# Editing a minibinder against a phage-like protein

Target, a phage-like protein: MEIKLDGKTYRTKKIKAAYVREAFELIEYVGERVDLEKLDRMIDFVVQLYDEQFTAEDVYNGLEADALYPTLFGAIIGLTNGITEKLESKNVQPEAAPKS

Starting binder: SDEDDRMWLRRVEDFAKLLSRKAESAIARLDGGDAESVTPREIESIFRIFDMFGIMYQIALARVKDPAKRARIRSLIAESAALRERFIAAVRRN

Structure prediction before any mutation:
Amino acid sequence: MEIKLDGKTYRTKKIKAAYVREAFELIEYVGERVDLEKLDRMIDFVVQLYDEQFTAEDVYNGLEADALYPTLFGAIIGLTNGITEKLESKNVQPEAAPKS
Amino acid sequence: SDEDDRMWLRRVEDFAKLLSRKAESAIARLDGGDAESVTPREIESIFRIFDMFGIMYQIALARVKDPAKRARIRSLIAESAALRERFIAAVRRN
Repeated sequence: MEIKLDGKTYRTKKIKAAYVREAFELIEYVGERVDLEKLDRMIDFVVQLYDEQFTAEDVYNGLEADALYPTLFGAIIGLTNGITEKLESKNVQPEAAPKS
Repeated sequence: SDEDDRMWLRRVEDFAKLLSRKAESAIARLDGGDAESVTPREIESIFRIFDMFGIMYQIALARVKDPAKRARIRSLIAESAALRERFIAAVRRN
């Protein structure tokens, strides 16, 4: 995964299990109204995801205002999609849950 | 740049996957005899996700220069519009 801040490109390294857990919690923010607390939590997640190669301040200062949410949600959604695809590929099981 | 174009296309594609998963799940429940499990809050959330996707792809089209990638984004937009109409129809039936 990659992010561009103030013209500089950063890439993720090893993805820790803690990042996966947090991404699945944050995915619930997609489709909700975002307040400052949620925004700060998403930014802190992105800083952690990139192994603190940049700070939260660097995110705020390195993105145009209209790119902020696309960048944050892009990271969260991209990680959760990637994990979901790997889990489905590993199981090789195409099914719907049975009705009760 | 080509790197930037790939990055924006990937964001649009990833968002479209999430949107499709959420909307298809809700449509299946609305049409499949489990409509009560689709709450008004979930319906509102899915409509917001459609709106957020709209903001995402408008920014992506302003940034992506490669014609093939732009065409792919426009294809995803069309698929999303069709999905939105199916979702609206499913909600109205219930």

All structures and binding effects described here are computed predictions, not measurements.

## Step 1: D14F

Problem: Binder D14 rests against target G78 and makes a backbone hydrogen bond to target N81. Does D14F improve on the starting design's affinity?

Solution: No, predicted affinity is far poorer. The variant cannot be placed reliably on the target, perhaps because the ring is too bulky for this spot. The start remains the working design.

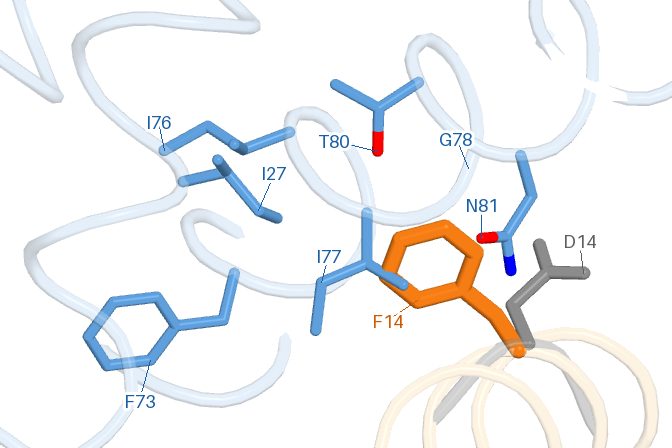
D14F laid onto the earlier pose near target I77, G78 and N81, with the old side chain gray, the new one orange and target residues blue. Dashes in these pictures mark polar contacts in a single prediction; the discussion ignores those that don't recur across predictions.

## Step 2: R48N

Problem: Binder R48 touches target G31 and R33 and hydrogen-bonds to the G31 backbone. Is R48N likely to gain or lose affinity?

Solution: It is predicted to gain. Asparagine keeps the bond and the packing at G31, and probably helps by removing a positive charge beside target R33. Binder W8 and R21 also pick up target A67 and T84, respectively. R48N joins the working design.

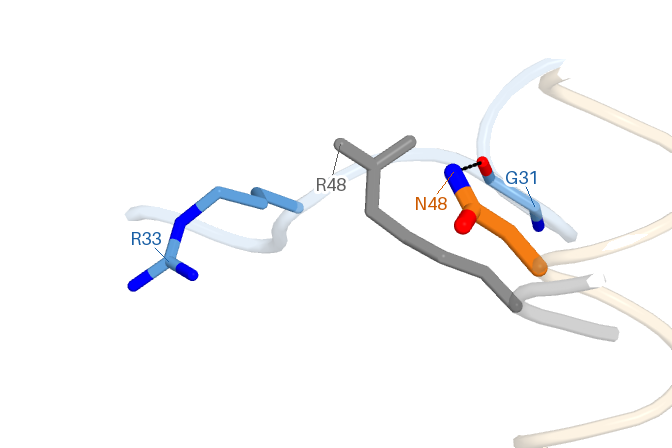
R48N beside target G31 and R33.

## Step 3: S1P and D4N

Problem: Binder S1 grazes target K4, while binder D4 forms a salt bridge with it. Would S1P with D4N bind better or worse than the working design?

Solution: Far worse, by prediction. P1 has no lasting contact and N4 only brushes K4, although binder M7 gains target I3. The lost salt bridge is a plausible cause, but the proline may contribute.

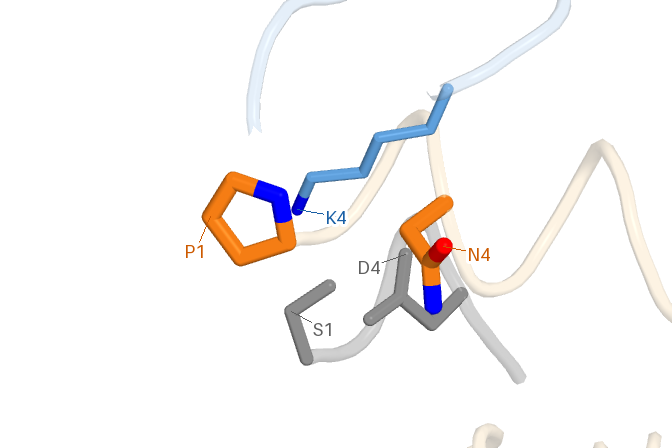
D4N and S1P with target K4.

## Step 4: M7R

Problem: Binder M7 lightly touches target E2 and K4. Does M7R give better affinity than the working design has?

Solution: No, computed affinity is poorer. R7 forms a salt bridge with E2, so its contacts do not explain the loss, though nearby K4 may disfavor another positive charge.

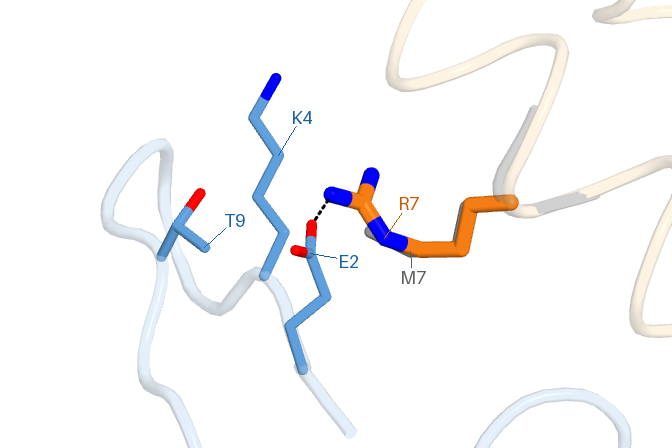
M7R near target E2, K4 and T9.

## Step 5: E3H and M52I

Problem: Binder E3 sits near the like-charged target E2, and binder M52 lies against target V30 and F73. Are E3H and M52I together likely to raise or lower affinity?

Solution: They are predicted to lower it sharply. H3 hydrogen-bonds to E2, but I52 keeps only F73, and binder R21 leaves target T84. Losing V30 may matter, although the two edits cannot be separated.

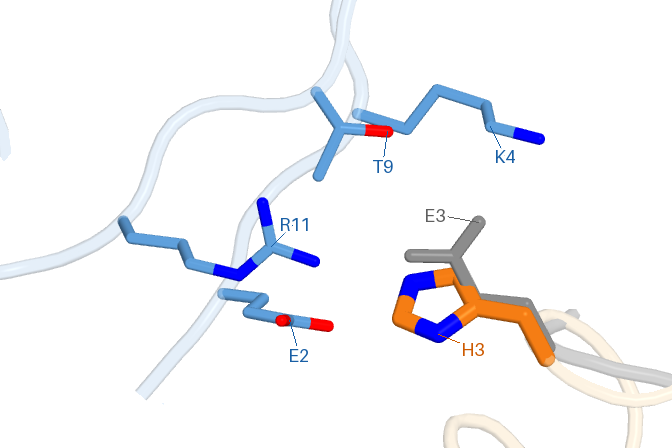
E3H among target E2, K4, T9 and R11.

## Step 6: K17E

Problem: Binder K17 forms a salt bridge with target E85. Would K17E bind better or worse than the working design?

Solution: Worse, in the model. E17 merely skims target N81, and binder R21 loses target T84. Reversing the charge probably costs affinity because glutamate cannot pair with E85.

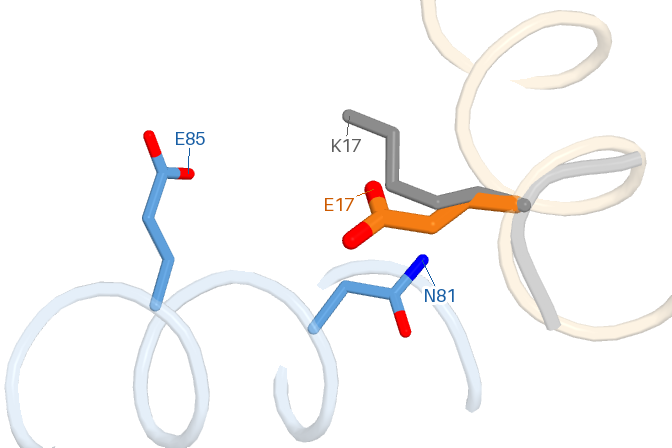
K17E near target N81 and E85.

## Step 7: M56L

Problem: Binder M56, on the second helix, presses against target P70. Does M56L improve affinity?

Solution: No, predicted affinity falls. Leucine still meets P70, so the contacts offer no clear explanation. The longer, unbranched methionine may simply fit this surface more closely.

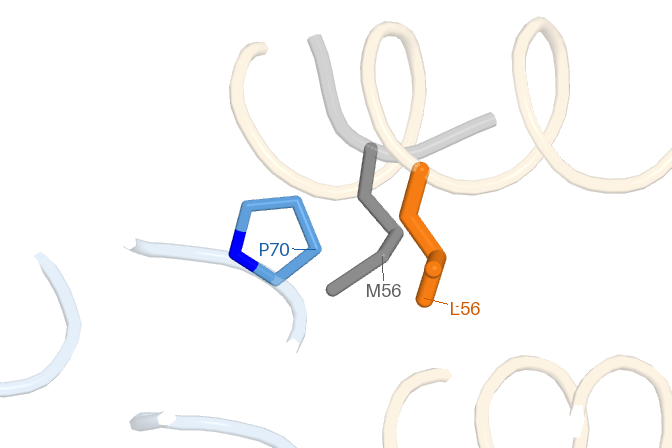
M56L against target P70.

## Step 8: K17A and R63K

Problem: Binder K17 pairs with target E85, and binder R63 with target E64 and D66. Is K17A with R63K likely to gain or lose affinity?

Solution: It is expected to lose affinity. K63 preserves both salt bridges, whereas A17 gives up E85 and hardly reaches target N81. That echoes K17E and suggests the lost pair matters, though R63K may carry its own cost.

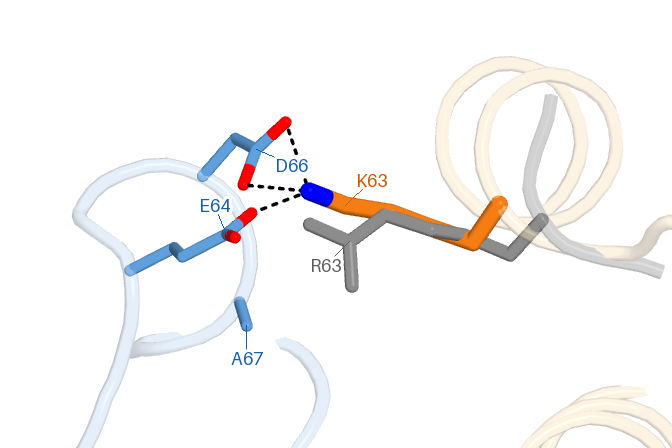
R63K with target E64, D66 and A67.

## Step 9: R63F

Problem: Binder R63 bridges the acidic target residues E64 and D66. Would R63F bind better or worse than the working design?

Solution: Far worse, according to the prediction, which finds no dependable binding arrangement. Phenylalanine has no charge to offer these carboxylates, a likely reason for the drop.

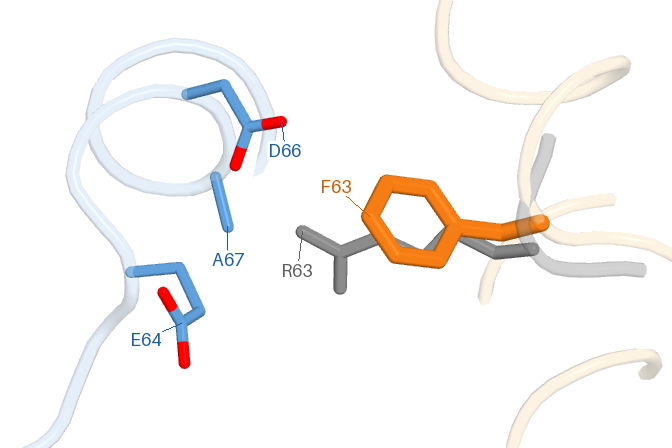
R63F near target E64, D66 and A67.

## Step 10: D14L

Problem: Binder D14 makes a backbone hydrogen bond to target N81. Does D14L give better affinity than the working design has?

Solution: No, modelled affinity is much poorer. L14 lies against target G78 and N81, but the hydrogen bond is gone. Taken with D14F, this suggests that a larger, nonpolar side chain disturbs the way the helices meet.

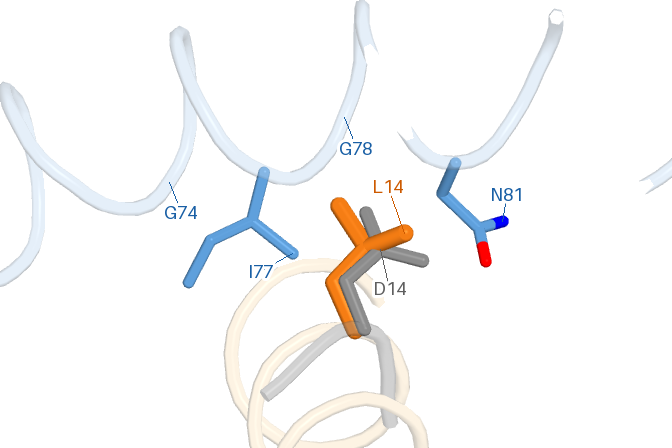
D14L facing target G74, I77, G78 and N81.

## Step 11: W8E

Problem: Binder W8 covers target A67 and P70. Is W8E likely to strengthen or weaken binding?

Solution: It is predicted to weaken binding greatly. E8 holds no stable contact, and the binder shifts. Binder S45 and M52 gain target G31 and Y69, but binder L18, R21 and R63 lose their links to target I27, N81 and E64, respectively. The broad tryptophan ring appears to help seat the whole binder.

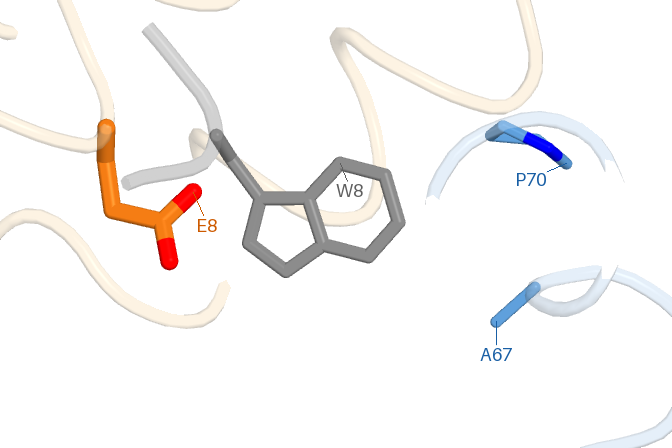
W8E beside target A67 and P70.

## Step 12: M52L

Problem: Binder M52 spans target V30 and F73. Would M52L bind better or worse than the working design?

Solution: Worse, as computed. L52 retains only F73, while binder W8 loses target A67 and binder R21 loses target T84. Like isoleucine, leucine fails to reach V30, suggesting that hydrophobicity alone is not enough here.

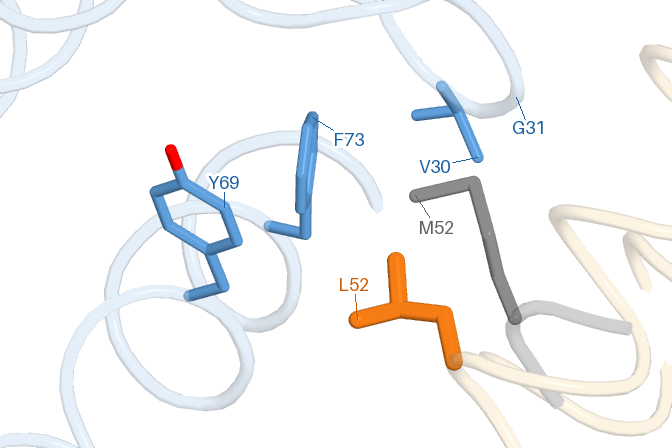
M52L among target V30, G31, Y69 and F73.

## Step 13: M52N

Problem: Binder M52 still contacts target V30 and F73. Does M52N improve on the working design's affinity?

Solution: Yes, predicted affinity is better. N52 stays against F73 and hydrogen-bonds to the V30 backbone, while binder F15 also gains V30. The polar amide probably helps by engaging a backbone group in a way that leucine and isoleucine side chains cannot. M52N is carried forward with R48N.

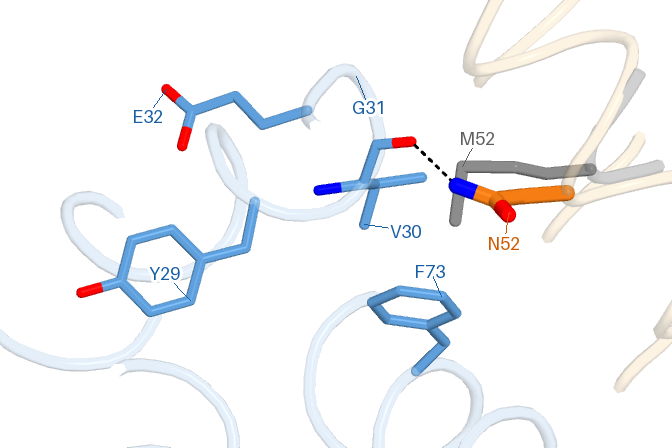
M52N near target V30, G31 and F73.

## Step 14: R11S and N48S

Problem: Binder R11 leans on target T71, and binder N48 touches target G31 and bonds to its backbone. Is R11S with N48S likely to gain or lose affinity?

Solution: A large loss is predicted. S11 only grazes target G74, and S48 touches G31 without the hydrogen bond, though binder I59 gains target P70. Serine may be too short at either position, but neither edit is tested alone.

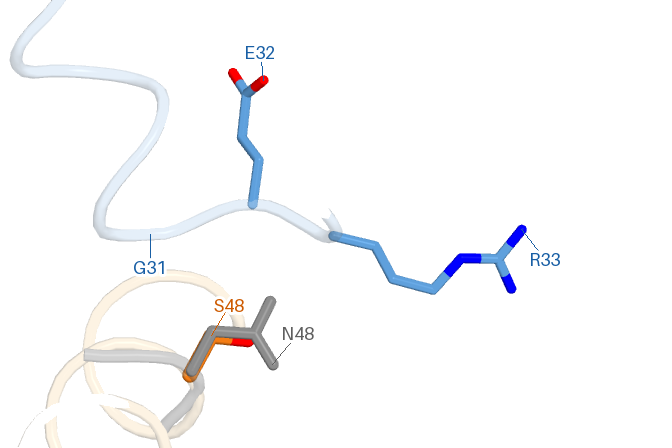
N48S beside target G31, E32 and R33.

## Step 15: N48E and I59R

Problem: Binder N48 hydrogen-bonds to the target G31 backbone, and binder I59 rests on target D66. Would N48E with I59R bind better or worse than the working design?

Solution: Worse, by prediction. R59 adds a salt bridge and a hydrogen bond with D66 and touches target P70. Binder R11 bonds to target T71, and binder R41 pairs with target E32.

However, E48 loses the G31 hydrogen bond and sits against the acidic E32. Binder E3 loses its salt bridge to target R11, and binder D4 its packing against target K4. These costs may outweigh the gains, with each edit's share unknown.

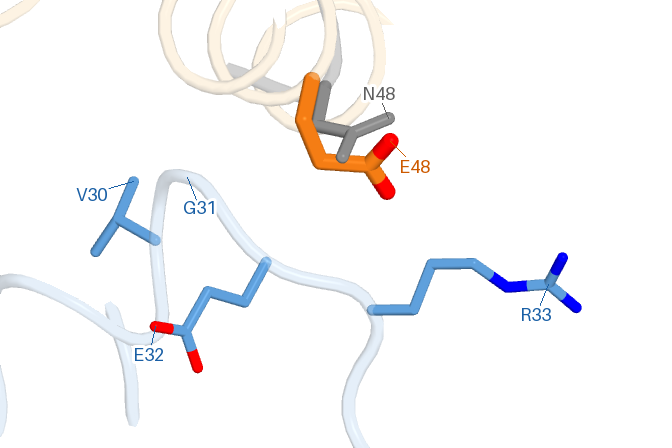
N48E with target V30, G31, E32 and R33.

## Step 16: F15L and I46L

Problem: Binder F15 contacts target V30, F73 and I77, while binder I46 has no persistent target contact. Do F15L and I46L together give better affinity?

Solution: Yes, computed affinity improves. L15 keeps only I77 and L46 remains unengaged, but binder F53 now reaches target V30 and I77, and binder M56 reaches target Y69. A smaller residue at 15 may let its neighbors settle closer, though I46L could also contribute. Both edits enter the working design.

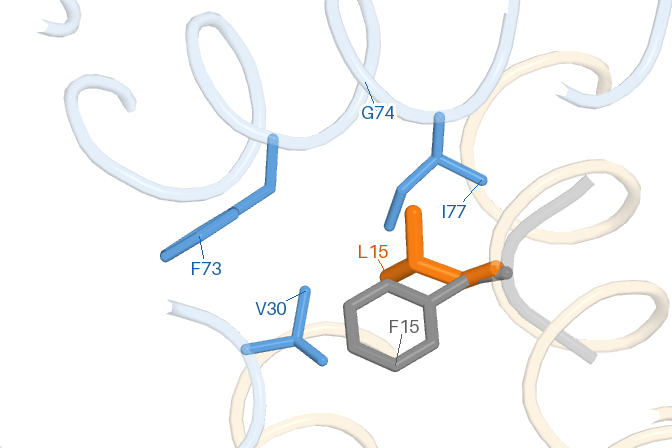
F15L among target V30, F73, G74 and I77.

## Step 17: D14M

Problem: Binder D14 sits on target G78 with a backbone hydrogen bond to target N81. Is D14M likely to raise or lower affinity?

Solution: It is expected to lower affinity steeply. M14 keeps G78 but loses the hydrogen bond, and binder L15 parts from target I77. Even a flexible nonpolar chain seems a poor substitute for the compact aspartate.

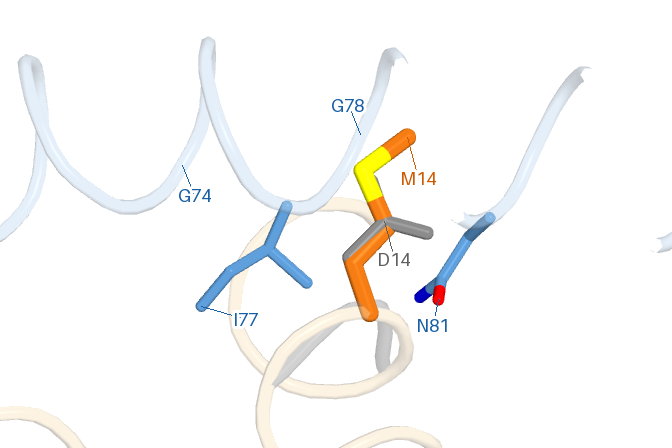
D14M facing target G74, I77, G78 and N81.

## Step 18: E3P and L18H

Problem: Binder E3, though near target E2, forms salt bridges with target K4 and R11 and a hydrogen bond with target T9. Binder L18 nestles among target I27, V30 and I77. Would E3P with L18H bind better or worse?

Solution: Worse, in the model. P3 loses all those contacts, H18 loses V30, and binder L15 loses I77. Binder R11 gains a hydrogen bond to target T71 and binder K17 packs against target E85, apparently too little to compensate. Either edit could be responsible.

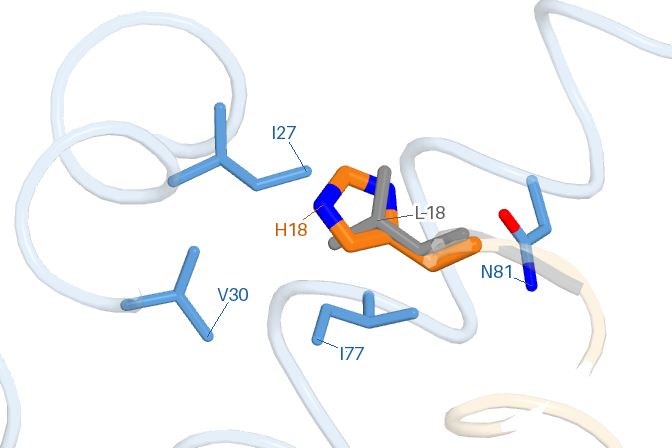
L18H near target I27, V30, I77 and N81.

## Step 19: R63F

Problem: Binder R63 still pairs with target E64 and D66. Does R63F improve affinity in the present working design?

Solution: No, predicted affinity is again far poorer. F63 finds no lasting partner and the binder moves, separating binder E3, R21 and M56 from target R11, T84 and Y69, respectively. The salt bridges at 63 probably help hold the binder's orientation.

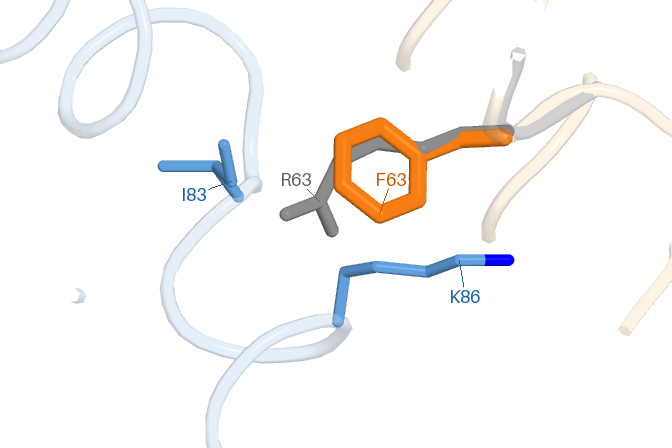
R63F with target I83 and K86, the old binder laid onto the new pose.

## What this target wants from a binder

The best design carries F15L, I46L, R48N and M52N. It is predicted to bind far better than the start, with a confidently modelled interface.

Final binder: SDEDDRMWLRRVEDLAKLLSRKAESAIARLDGGDAESVTPREIESLFNIFDNFGIMYQIALARVKDPAKRARIRSLIAESAALRERFIAAVRRN

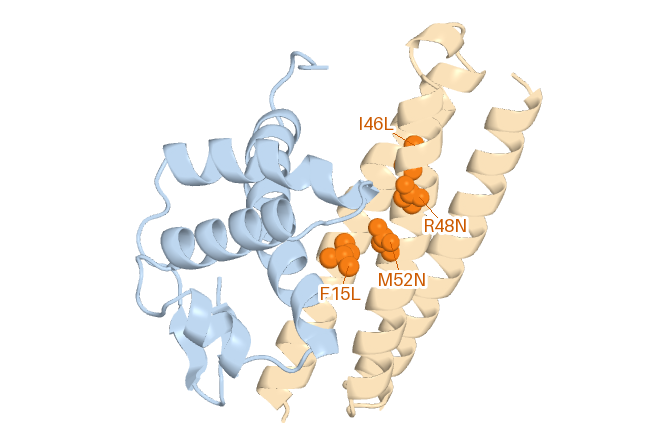
The final complex, with the target pale blue, the binder pale orange and side chains that differ from the start as orange spheres.

The predictions favor a hydrophobic center, with binder L15, L18, I49 and F53 over the patch around target I27, V30 and I77. Alongside it, they favor tryptophan at binder position 8 and methionine at 56, both against target P70. Where the target offers backbone at G31 and V30, they prefer neutral, hydrogen-bonding asparagines at binder positions 48 and 52. Binder position 14, opposite target G78 and N81, does best with the compact aspartate.

Around the edges, the predictions favor complementary charges: binder E3 and D4 toward target K4, binder E3 also toward target R11, binder K17 toward target E85, and binder R63 toward target E64 and D66. On the binder, they argue against bulky nonpolar residues at 14, branched aliphatic ones at 52, arginine at 7 or 48, glutamate at 8, and giving up the positive charge at 17 or 63.